How does the starting design sit on its target? The target is a bacterial mechanosensitive ion channel, possibly only one domain of it; channels of this kind open in response to tension in the membrane. The binder is a minibinder of 63 residues, built as two helices joined by a loop.

Target sequence: MSHRRLKETIGVRYNDFGVVEPIVADIRAMLATHDGIDTTQTLIVNFNAFVPSSLDIMVYTFTKTTVWVTFHEIKQDVLLRIGRIVESHGAEIAFPTQTVYLAQPEEPPEAMRPAAAPPAAR
Starting binder sequence: SAEERRQIAISLTRMMIRNRKGGIDILRAREARGEDFPEDDRELLAELKARYRAAKAMLRALN

In silico complex, binder last:
């Protein structure tokens, strides 16, 4: 028996912080009832990380199929359903697509703290 | 502001700690029951343990 791992990172905006937990729960419930998902295998949906521009949700699950075409059809359907879930909470999702061309200048990291740092070391 | 970002980071870090611990518990329970535990699950468990420790260290630094 074979199956394919589906591991995706879904970014939402910081303004959506208040709905991250309901979004995670809805994604988990959707996967638990999705015909293409092997619910006998591990299924984890977690708020996994935050970065300056997004809150990142990890989706980790397995498809029933090992057939390449069918796997990608299931993946597409899952991603579209996730998008609808995020939208239903008034949030906005960043799919792994080519939307990066309008790169905005990001703020510099807050690595420089106005602390009394010692002079250069030895 | 920097203080607002710090307060937000504390809240988010606590949520990450809860979520990463939850994932660790799920994976360990499967392993302990002898359920199917592919290499992908073992890799994820190791990743979550490392990230859990890092998040706890980050929370300590933010306080």
């Amino acid at each position: 028996m074979s199956h394919r791992r589906l591991k995706e990172t879904i970014g939402v905006r910081y303004n959506d912080f208040g709905v991250v937990e309901p979004i995670v729960a809805d994604i988990r419930a959707m996967l638990a009832t999705h015909d293409g998902i092997d619910t006998t295998q591990t299924l984890i949906v977690n708020f996994n990380a935050f970065v300056p521009s997004s809150l990142d949700i990890m989706v980790y699950t397995f498809t029933k199929t090992t057939v390449w075409v069918t796997f990608h059809e299931i993946k597409q359907d899952v991603l579209l359903r996730i998008g609808r879930i995020v939208e239903s909470h008034g949030a906005e999702i960043a799919f792994p697509t080519q939307t990066v061309y309008l790169a905005q200048p990001e703020e510099p990291p807050e690595a420089m703290r106005p602390a009394a740092a010692p002079p250069a070391a030895r | 502001s920097a203080e607002e970002r710090r307060q937000i980071a504390i809240s988010l870090t606590r949520m990450m700690i809860r979520n990463r611990k939850g994932g660790i518990d799920i994976l360990r329970a499967r392993e302990a029951r002898g359920e199917d535990f592919p290499e992908d699950d073992r890799e994820l468990l190791a990743e979550l343990k490392a990230r859990y420790r890092a998040a706890k260290a980050m929370l300590r630094a933010l306080n």

Helix 1 carries a non-polar stretch. The binder's Leu12, Met15 and Met16 lie against the target's Phe17, Phe47 and Phe50, among others, while the binder's Ile26 and Leu27 cover the target's Ile44. Around them, the binder's Arg18 forms a salt bridge with the target's Glu21, Asn19 and Arg20 bond to the strand around Phe47, and Arg30 reaches the target's Thr40 and Thr42. The loop adds Asp36, which bonds to the target's Gln41. On helix 2, the binder's Asp40 pairs with the target's Arg5, Asp41 bonds to Thr42 and Tyr60, Leu44 rests on Met58 and Tyr60, and Glu47 pairs with Lys7.

Can any of this be taken as measured? No: the structures are models, and every statement about binding rests on computed scores for the interface, not on experiments. Each variant below is compared with the baseline, the best design so far, and a substitution is carried forward only when the baseline changes.

What does tyrosine do in place of Arg30, near the end of helix 1? Computed binding goes down sharply, and the baseline stays as it is. Arg30's side chain bonds to the backbone of the target's Thr40 and to Thr42, and lies over Gln41 and Thr42. Tyr30 still covers those last two and bonds to the backbone of Gln41, but both of arginine's bonds are gone, as is the bond from the binder's Asp36 to Gln41. The likely reason is that tyrosine does not replace arginine's charged, strongly polar group here.

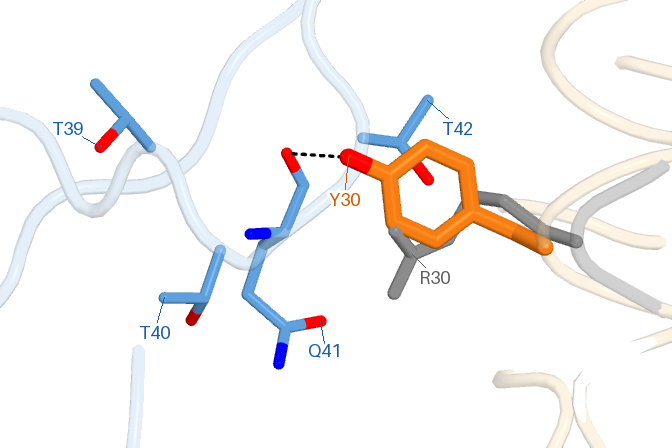
Tyrosine in place of Arg30, with the old side chain in gray, the new one in orange and the target's Thr39, Thr40, Gln41 and Thr42 in blue. These views use one predicted model apiece and draw its polar contacts as dashes; the text follows the consensus of the predictions, so the two can differ.

And phenylalanine in place of Ile8, early in helix 1? This variant comes out ahead in the prediction and becomes the new baseline. Ile8 has no lasting contact with the target, whereas Phe8 lies against the target's Tyr14 and Phe17. A larger, aromatic side chain probably suits these two aromatic neighbors.

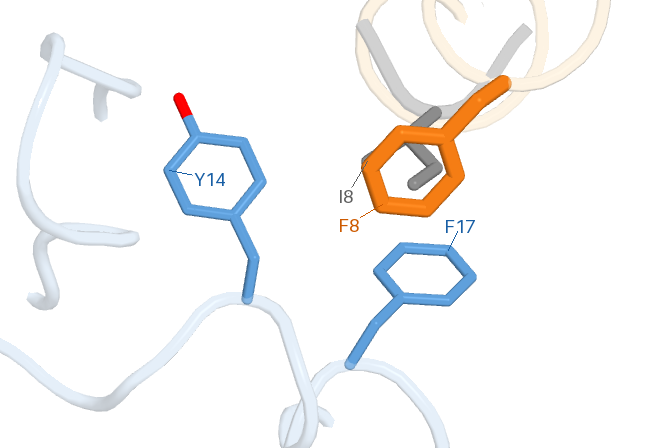
Phenylalanine in place of Ile8, near the target's Tyr14 and Phe17.

What if the loop changes twice, with methionine in place of Asp36 and tyrosine in place of Pro38? The pair is predicted to destabilize the complex by a wide margin, so neither is kept. In the baseline, Asp36 bonds to the target's Gln41, and Pro38 only grazes Gln41 and Phe62. The model finds no reliable placement for the variant, so its new contacts cannot be read. Methionine cannot supply aspartate's hydrogen bond, which may matter, but the two substitutions are not tested apart.

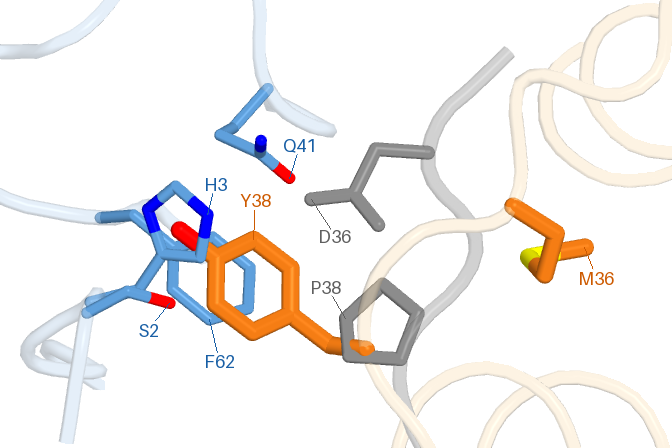
Methionine in place of Asp36 and tyrosine in place of Pro38, laid onto the earlier design's pose, with the target's Ser2, His3, Gln41 and Phe62.

Does histidine serve in place of Phe8? Here the prediction shows a large loss, and Phe8 stays. His8 keeps its contact with the target's Phe17 but gives up Tyr14. Histidine is also aromatic, but it is smaller and more polar, which probably makes it a poorer partner for this greasy patch.

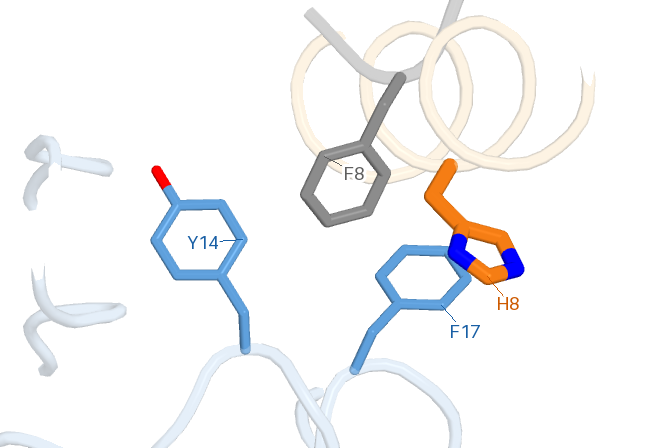
Histidine in place of Phe8, near the target's Tyr14 and Phe17.

What about arginine in place of Asp40, at the start of helix 2? The variant falls far behind the baseline in the prediction and is dropped. Asp40 forms a salt bridge with the target's Arg5, and its backbone bonds to Tyr60. With Arg40 the binder has no dependable modelled position. The swap sets a positive charge where the target already has one, and repulsion is a reasonable explanation.

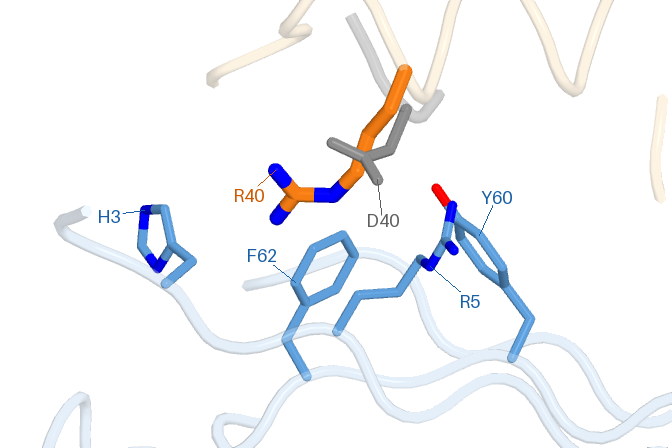
Arginine in place of Asp40, laid onto the earlier design's pose, with the target's His3, Arg5, Tyr60 and Phe62.

How does lysine fare in place of Leu12, in the middle of the non-polar stretch? Computed binding goes down, plainly though not drastically, and Leu12 remains. Leu12 touches the target's Phe17, Phe47, Phe50 and Leu55. Lys12 holds on to Phe17 and Phe50 and picks up Tyr14, but loses Phe47 and Leu55, even as the binder's Asn19 gains contact with Phe47. A charged group is probably costly in such non-polar surroundings.

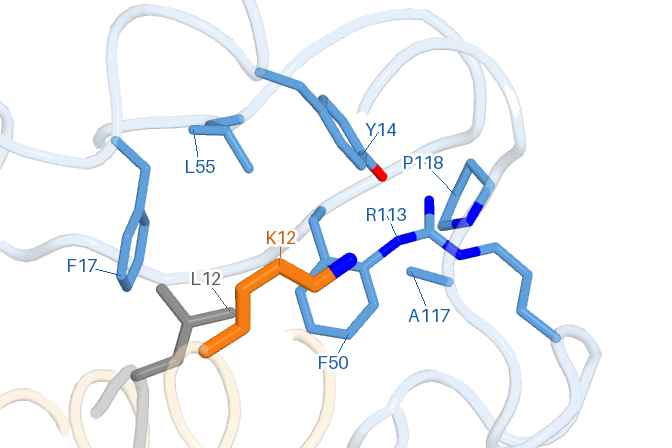
Lysine in place of Leu12, with the target's Tyr14, Phe17, Phe50, Leu55, Arg113, Ala117 and Pro118.

Does leucine in place of Ala57, late in helix 2, make a difference? Practically none: the prediction puts the variant level with the baseline, which is left unchanged. Neither side chain holds a lasting contact with the target, so there is little here for a substitution to improve or spoil.

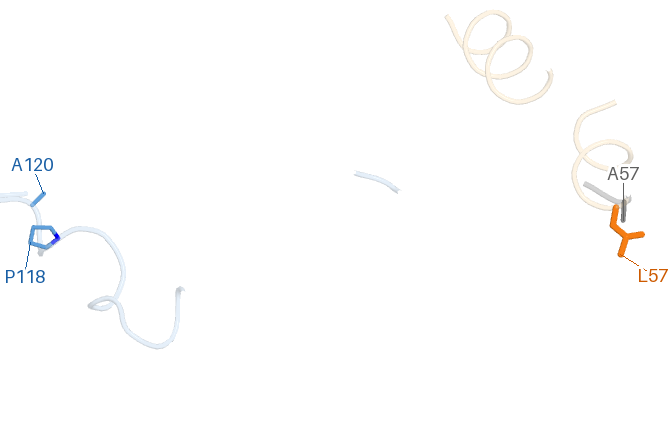
Leucine in place of Ala57, with the target's Pro118 and Ala120.

What follows from methionine in place of Asp41, next along helix 2? A large predicted loss, and Asp41 stays. Its side chain bonds to the target's Thr42 and Tyr60, and its backbone also bonds to Tyr60. The variant gives no trustworthy pose, so what Met41 touches is unknown. Methionine's non-polar side chain cannot make aspartate's hydrogen bonds, which is the probable cause.

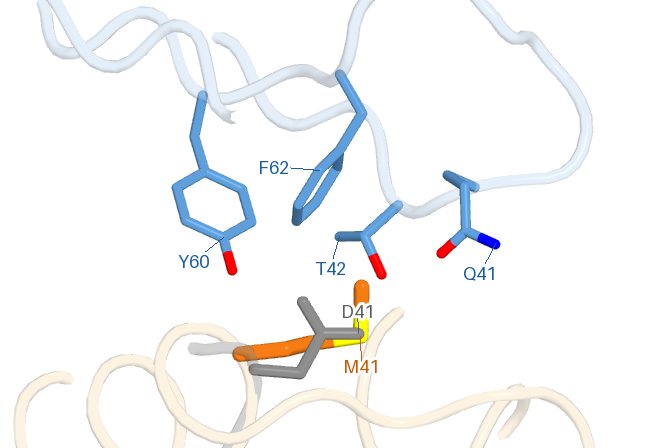
Methionine in place of Asp41, laid onto the earlier design's pose, with the target's Gln41, Thr42, Tyr60 and Phe62.

Would tyrosine in place of Leu12 do, combined with histidine in place of Ala54? This variant is predicted to destabilize the complex strongly, and the baseline holds. On paper Tyr12 looks good: it keeps all four of leucine's contacts and adds a bond to the backbone of the target's Phe50. Elsewhere, though, the binder's Phe8 loses Tyr14 and Met16 loses Ala49. Position 54 touches nothing before or after. Tyrosine's extra size and polarity may disturb the neighbors, but the contacts do not fully explain so large a drop, and the two substitutions come as a pair.

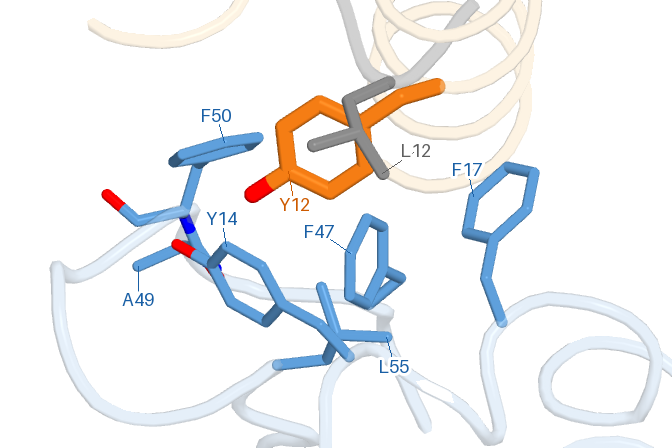
Tyrosine in place of Leu12, with the target's Tyr14, Phe17, Phe47, Ala49, Phe50 and Leu55.

And isoleucine in place of Met15, one turn further along helix 1? The complex is predicted to be stabilized, and Ile15 joins Phe8 in the new baseline. Ile15 keeps the target's Phe17 and Phe47 but loses Glu21. Nearby, the binder's Arg20 now lies against Asn48, while Met16 lets go of Phe47. Isoleucine stays non-polar, as its aromatic neighbors seem to require, but the contact changes are mixed and do not account for the gain.

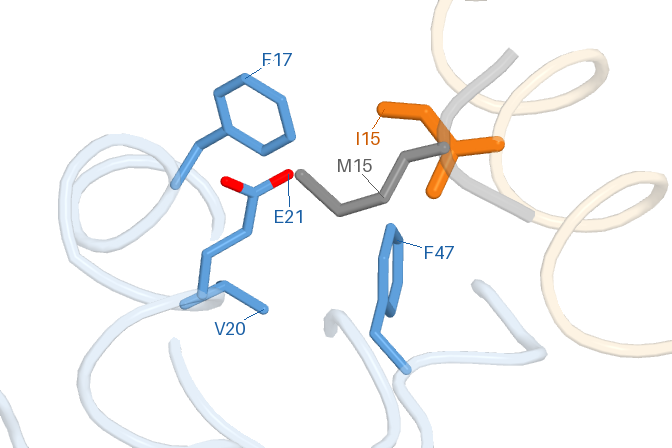
Isoleucine in place of Met15, with the target's Phe17, Val20, Glu21 and Phe47.

Can arginine stand in place of Leu44, on helix 2? Computed binding goes down by a large amount, and Leu44 is retained. It rests on the target's Met58 and Tyr60; with Arg44, the model no longer places the binder with any confidence. A charged side chain is probably a poor match for a spot that leucine fills through non-polar contact.

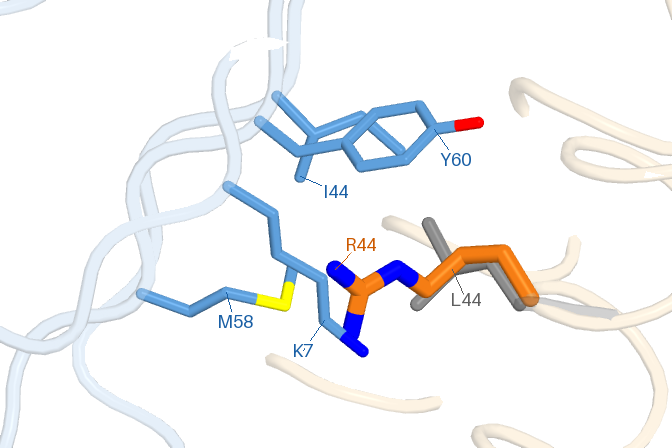
Arginine in place of Leu44, laid onto the earlier design's pose, with the target's Lys7, Ile44, Met58 and Tyr60.

What happens with isoleucine in place of Thr13 and methionine in place of Asp40? The pair comes out behind in the prediction, by a clear but not extreme margin, and is not adopted. Ile13 gains a firm contact with the target's Phe50, which Thr13 only brushes. Met40 still touches Arg5 and Phe62 and keeps its backbone bond to Tyr60, but the salt bridge with Arg5 is gone. Losing that charge pairing is the likeliest cost, though the pair leaves each share unsettled.

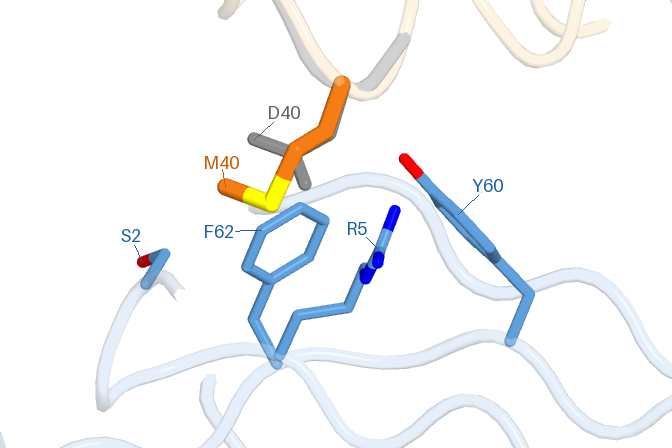
Methionine in place of Asp40, with the old binder laid onto the new pose and the target's Ser2, Arg5, Tyr60 and Phe62.

How about aspartate in place of Arg30 together with tyrosine in place of Leu44? The prediction is a heavy loss, and both original residues stay. Asp30 keeps a bond to the target's Thr42 but not the one to Thr40's backbone, nor the contact with Gln41. Tyr44 touches Lys7, Ile44 and Tyr60 but not Met58. The whole binder shifts, and its Asp36 loses Gln41. Reversing the charge at position 30 may hurt, but the blame cannot be divided.

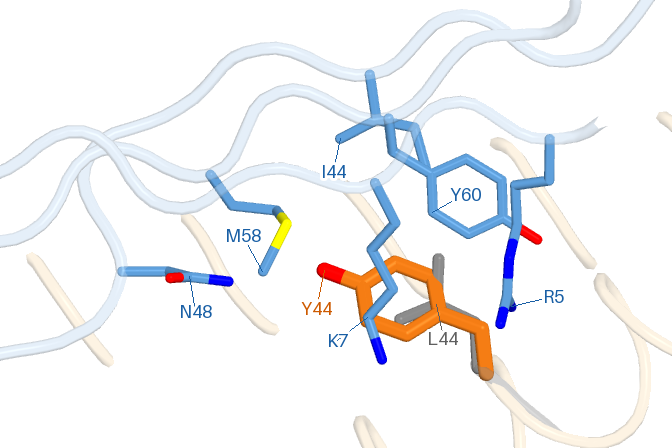
Tyrosine in place of Leu44, with the old binder laid onto the new pose and the target's Arg5, Lys7, Ile44, Asn48, Met58 and Tyr60.

Is a milder pair tolerated, glutamine in place of Arg20 and isoleucine in place of Leu44? Computed binding still goes down plainly, so the baseline is kept. Gln20 retains the bond to the backbone of the target's Asn48 but no longer lies against that residue. Ile44 keeps Met58 and Tyr60 and adds Lys7, and the binder's Ile15, Met16 and Asn19 each gain a contact. The contacts therefore do not explain the loss, and neither substitution can be singled out.

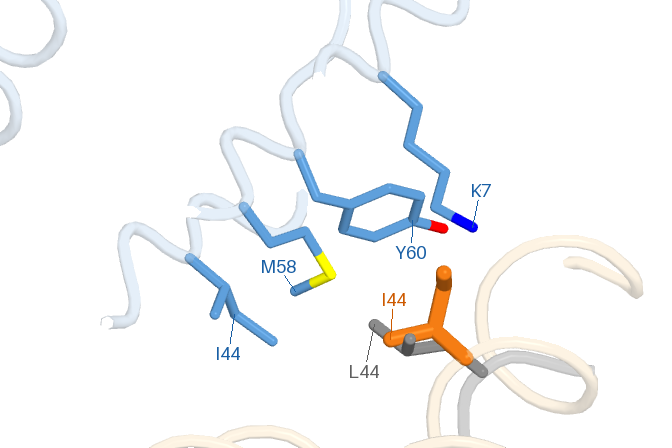
Isoleucine in place of Leu44, with the target's Lys7, Ile44, Met58 and Tyr60.

What if glycine takes the place of Arg30? There is a clear predicted loss, and Arg30 stays. Gly30 has no side chain to reach the target, so the links to Thr40, Gln41 and Thr42 all vanish. The binder's Asp36 also loses Gln41, and Pro38 loses Phe62. The missing polar contacts probably account for the drop, although they do not say why tyrosine, which keeps some contact, fares worse still.

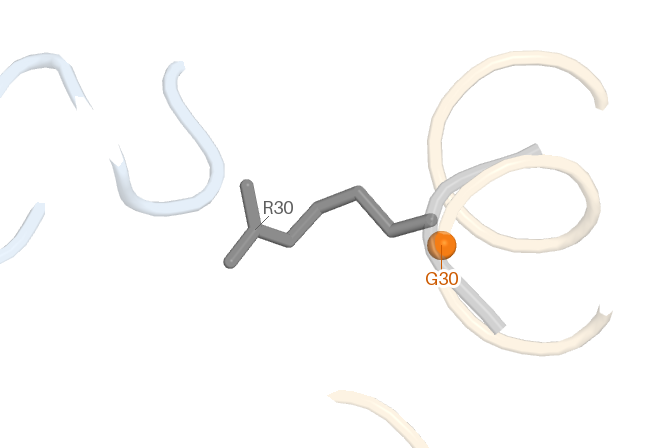
Glycine in place of Arg30, with the old binder laid onto the new pose and no target residue close enough to be drawn.

What do two neighbors do together, histidine in place of Asn19 and phenylalanine in place of Arg20? They are predicted to stabilize the complex, and both enter the baseline beside Phe8 and Ile15. His19 keeps asparagine's bonds to the target's Asn46 and Phe47, adds one to Glu21, and touches Val24 and Phe47 as well as Asn46. Phe20 gives up the bond to Asn48's backbone but still lies against that residue. The binder's Ile15, Met16 and Leu27 also gain contacts. Histidine's wider reach is a plausible source of the gain, though phenylalanine's share is unknown.

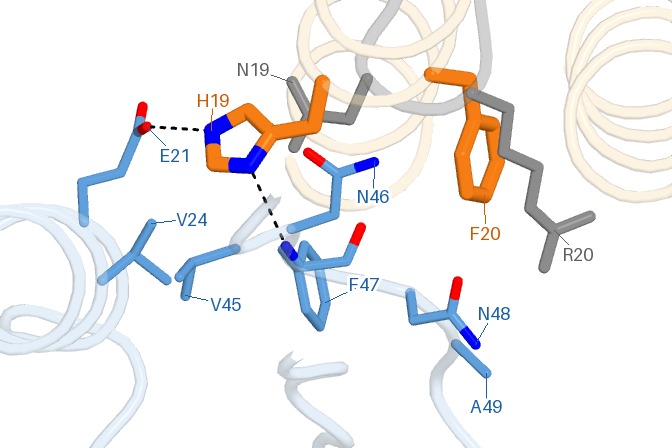
Histidine in place of Asn19 and phenylalanine in place of Arg20, with the target's Glu21, Val24, Val45, Asn46, Phe47, Asn48 and Ala49.

Could glutamate take the place of His19? The variant comes out behind, a plain predicted loss, and His19 stays. Glu19 gains a salt bridge with the target's Arg28 and keeps its backbone bond and contact at Asn46. It loses Glu21, Val24 and Phe47. A negative charge is probably unwelcome near the target's Glu21, and the new salt bridge does not make up for it.

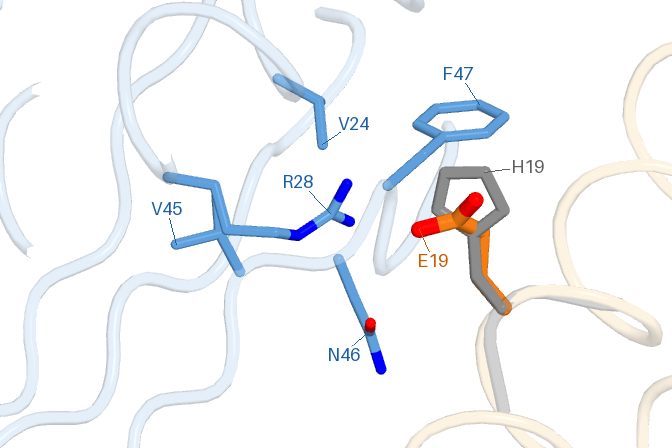
Glutamate in place of His19, with the old binder laid onto the new pose and the target's Val24, Arg28, Val45, Asn46 and Phe47.

What of histidine in place of Phe8 once more, now with glutamate in place of Asp36? Computed binding barely moves, and the baseline stands. His8 again keeps the target's Phe17 and loses Tyr14, which the binder's Leu12 now touches. Glu36 keeps the bond to Gln41 but not the wider contact, and Pro38 and Asp40 both lose Phe62. Glutamate preserves aspartate's charge, which may help. Why histidine costs so much in the earlier baseline and so little here is not clear from the contacts.

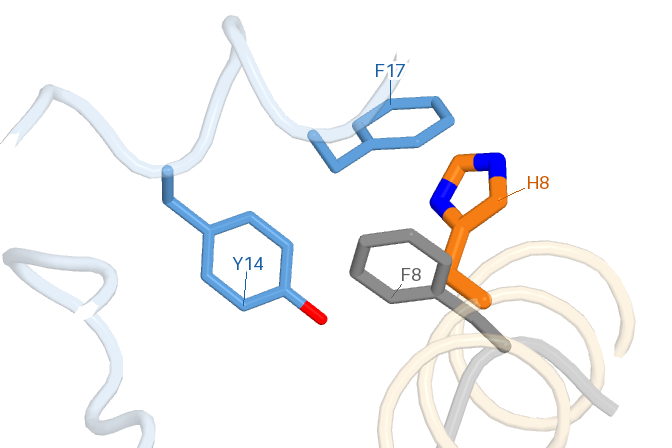
Histidine in place of Phe8, near the target's Tyr14 and Phe17.

Which design is best overall? It is the baseline carrying Phe8, Ile15, His19 and Phe20, with a large predicted gain over the starting design.

Final binder sequence: SAEERRQFAISLTRIMIRHFKGGIDILRAREARGEDFPEDDRELLAELKARYRAAKAMLRALN

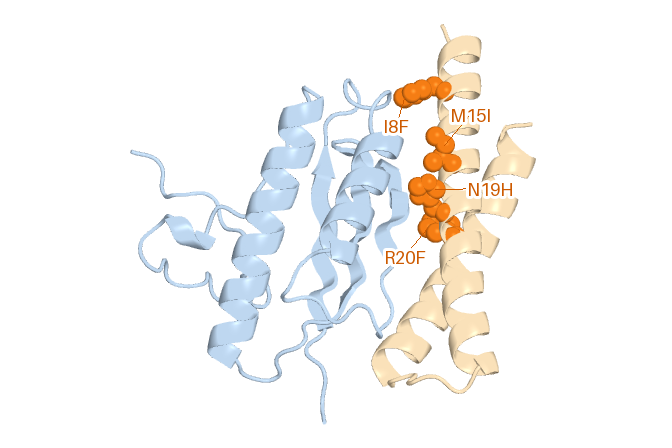
The whole final complex, with the target in pale blue, the binder in pale orange and the side chains that differ from the start as orange spheres.

What, then, does this target want from a binder? The predictions favor a non-polar face on helix 1, set against the target's Phe17, Phe47 and Phe50. Leucine at position 12 outdoes lysine and, in a paired test, tyrosine; isoleucine at 15 improves on methionine. Phenylalanine at 8 beats isoleucine, while histidine there gives mixed results. At position 19, histidine is favored over glutamate, and it arrives in a winning pair with Phe20, so neither can claim that gain alone.

The polar positions look just as demanding. Arginine at 30 is preferred to tyrosine and glycine, and to aspartate in a paired test. Aspartate at 40 suits the target's Arg5: arginine does badly, and methionine does worse as part of a pair. Aspartate at 41 is favored over methionine for its bonds to Thr42 and Tyr60. At 36 an acidic residue seems the safer choice, though it is only ever tested in pairs. Leucine at 44 is clearly favored over arginine, while the cases against tyrosine and isoleucine rest on paired changes.

What is best avoided? The predictions speak against charge in the non-polar patches, against a positive charge facing Arg5, and against trading away the polar contacts around Thr40, Thr42 and Tyr60. They also warn that keeping or adding contacts does not guarantee better predicted binding, as Tyr12 shows.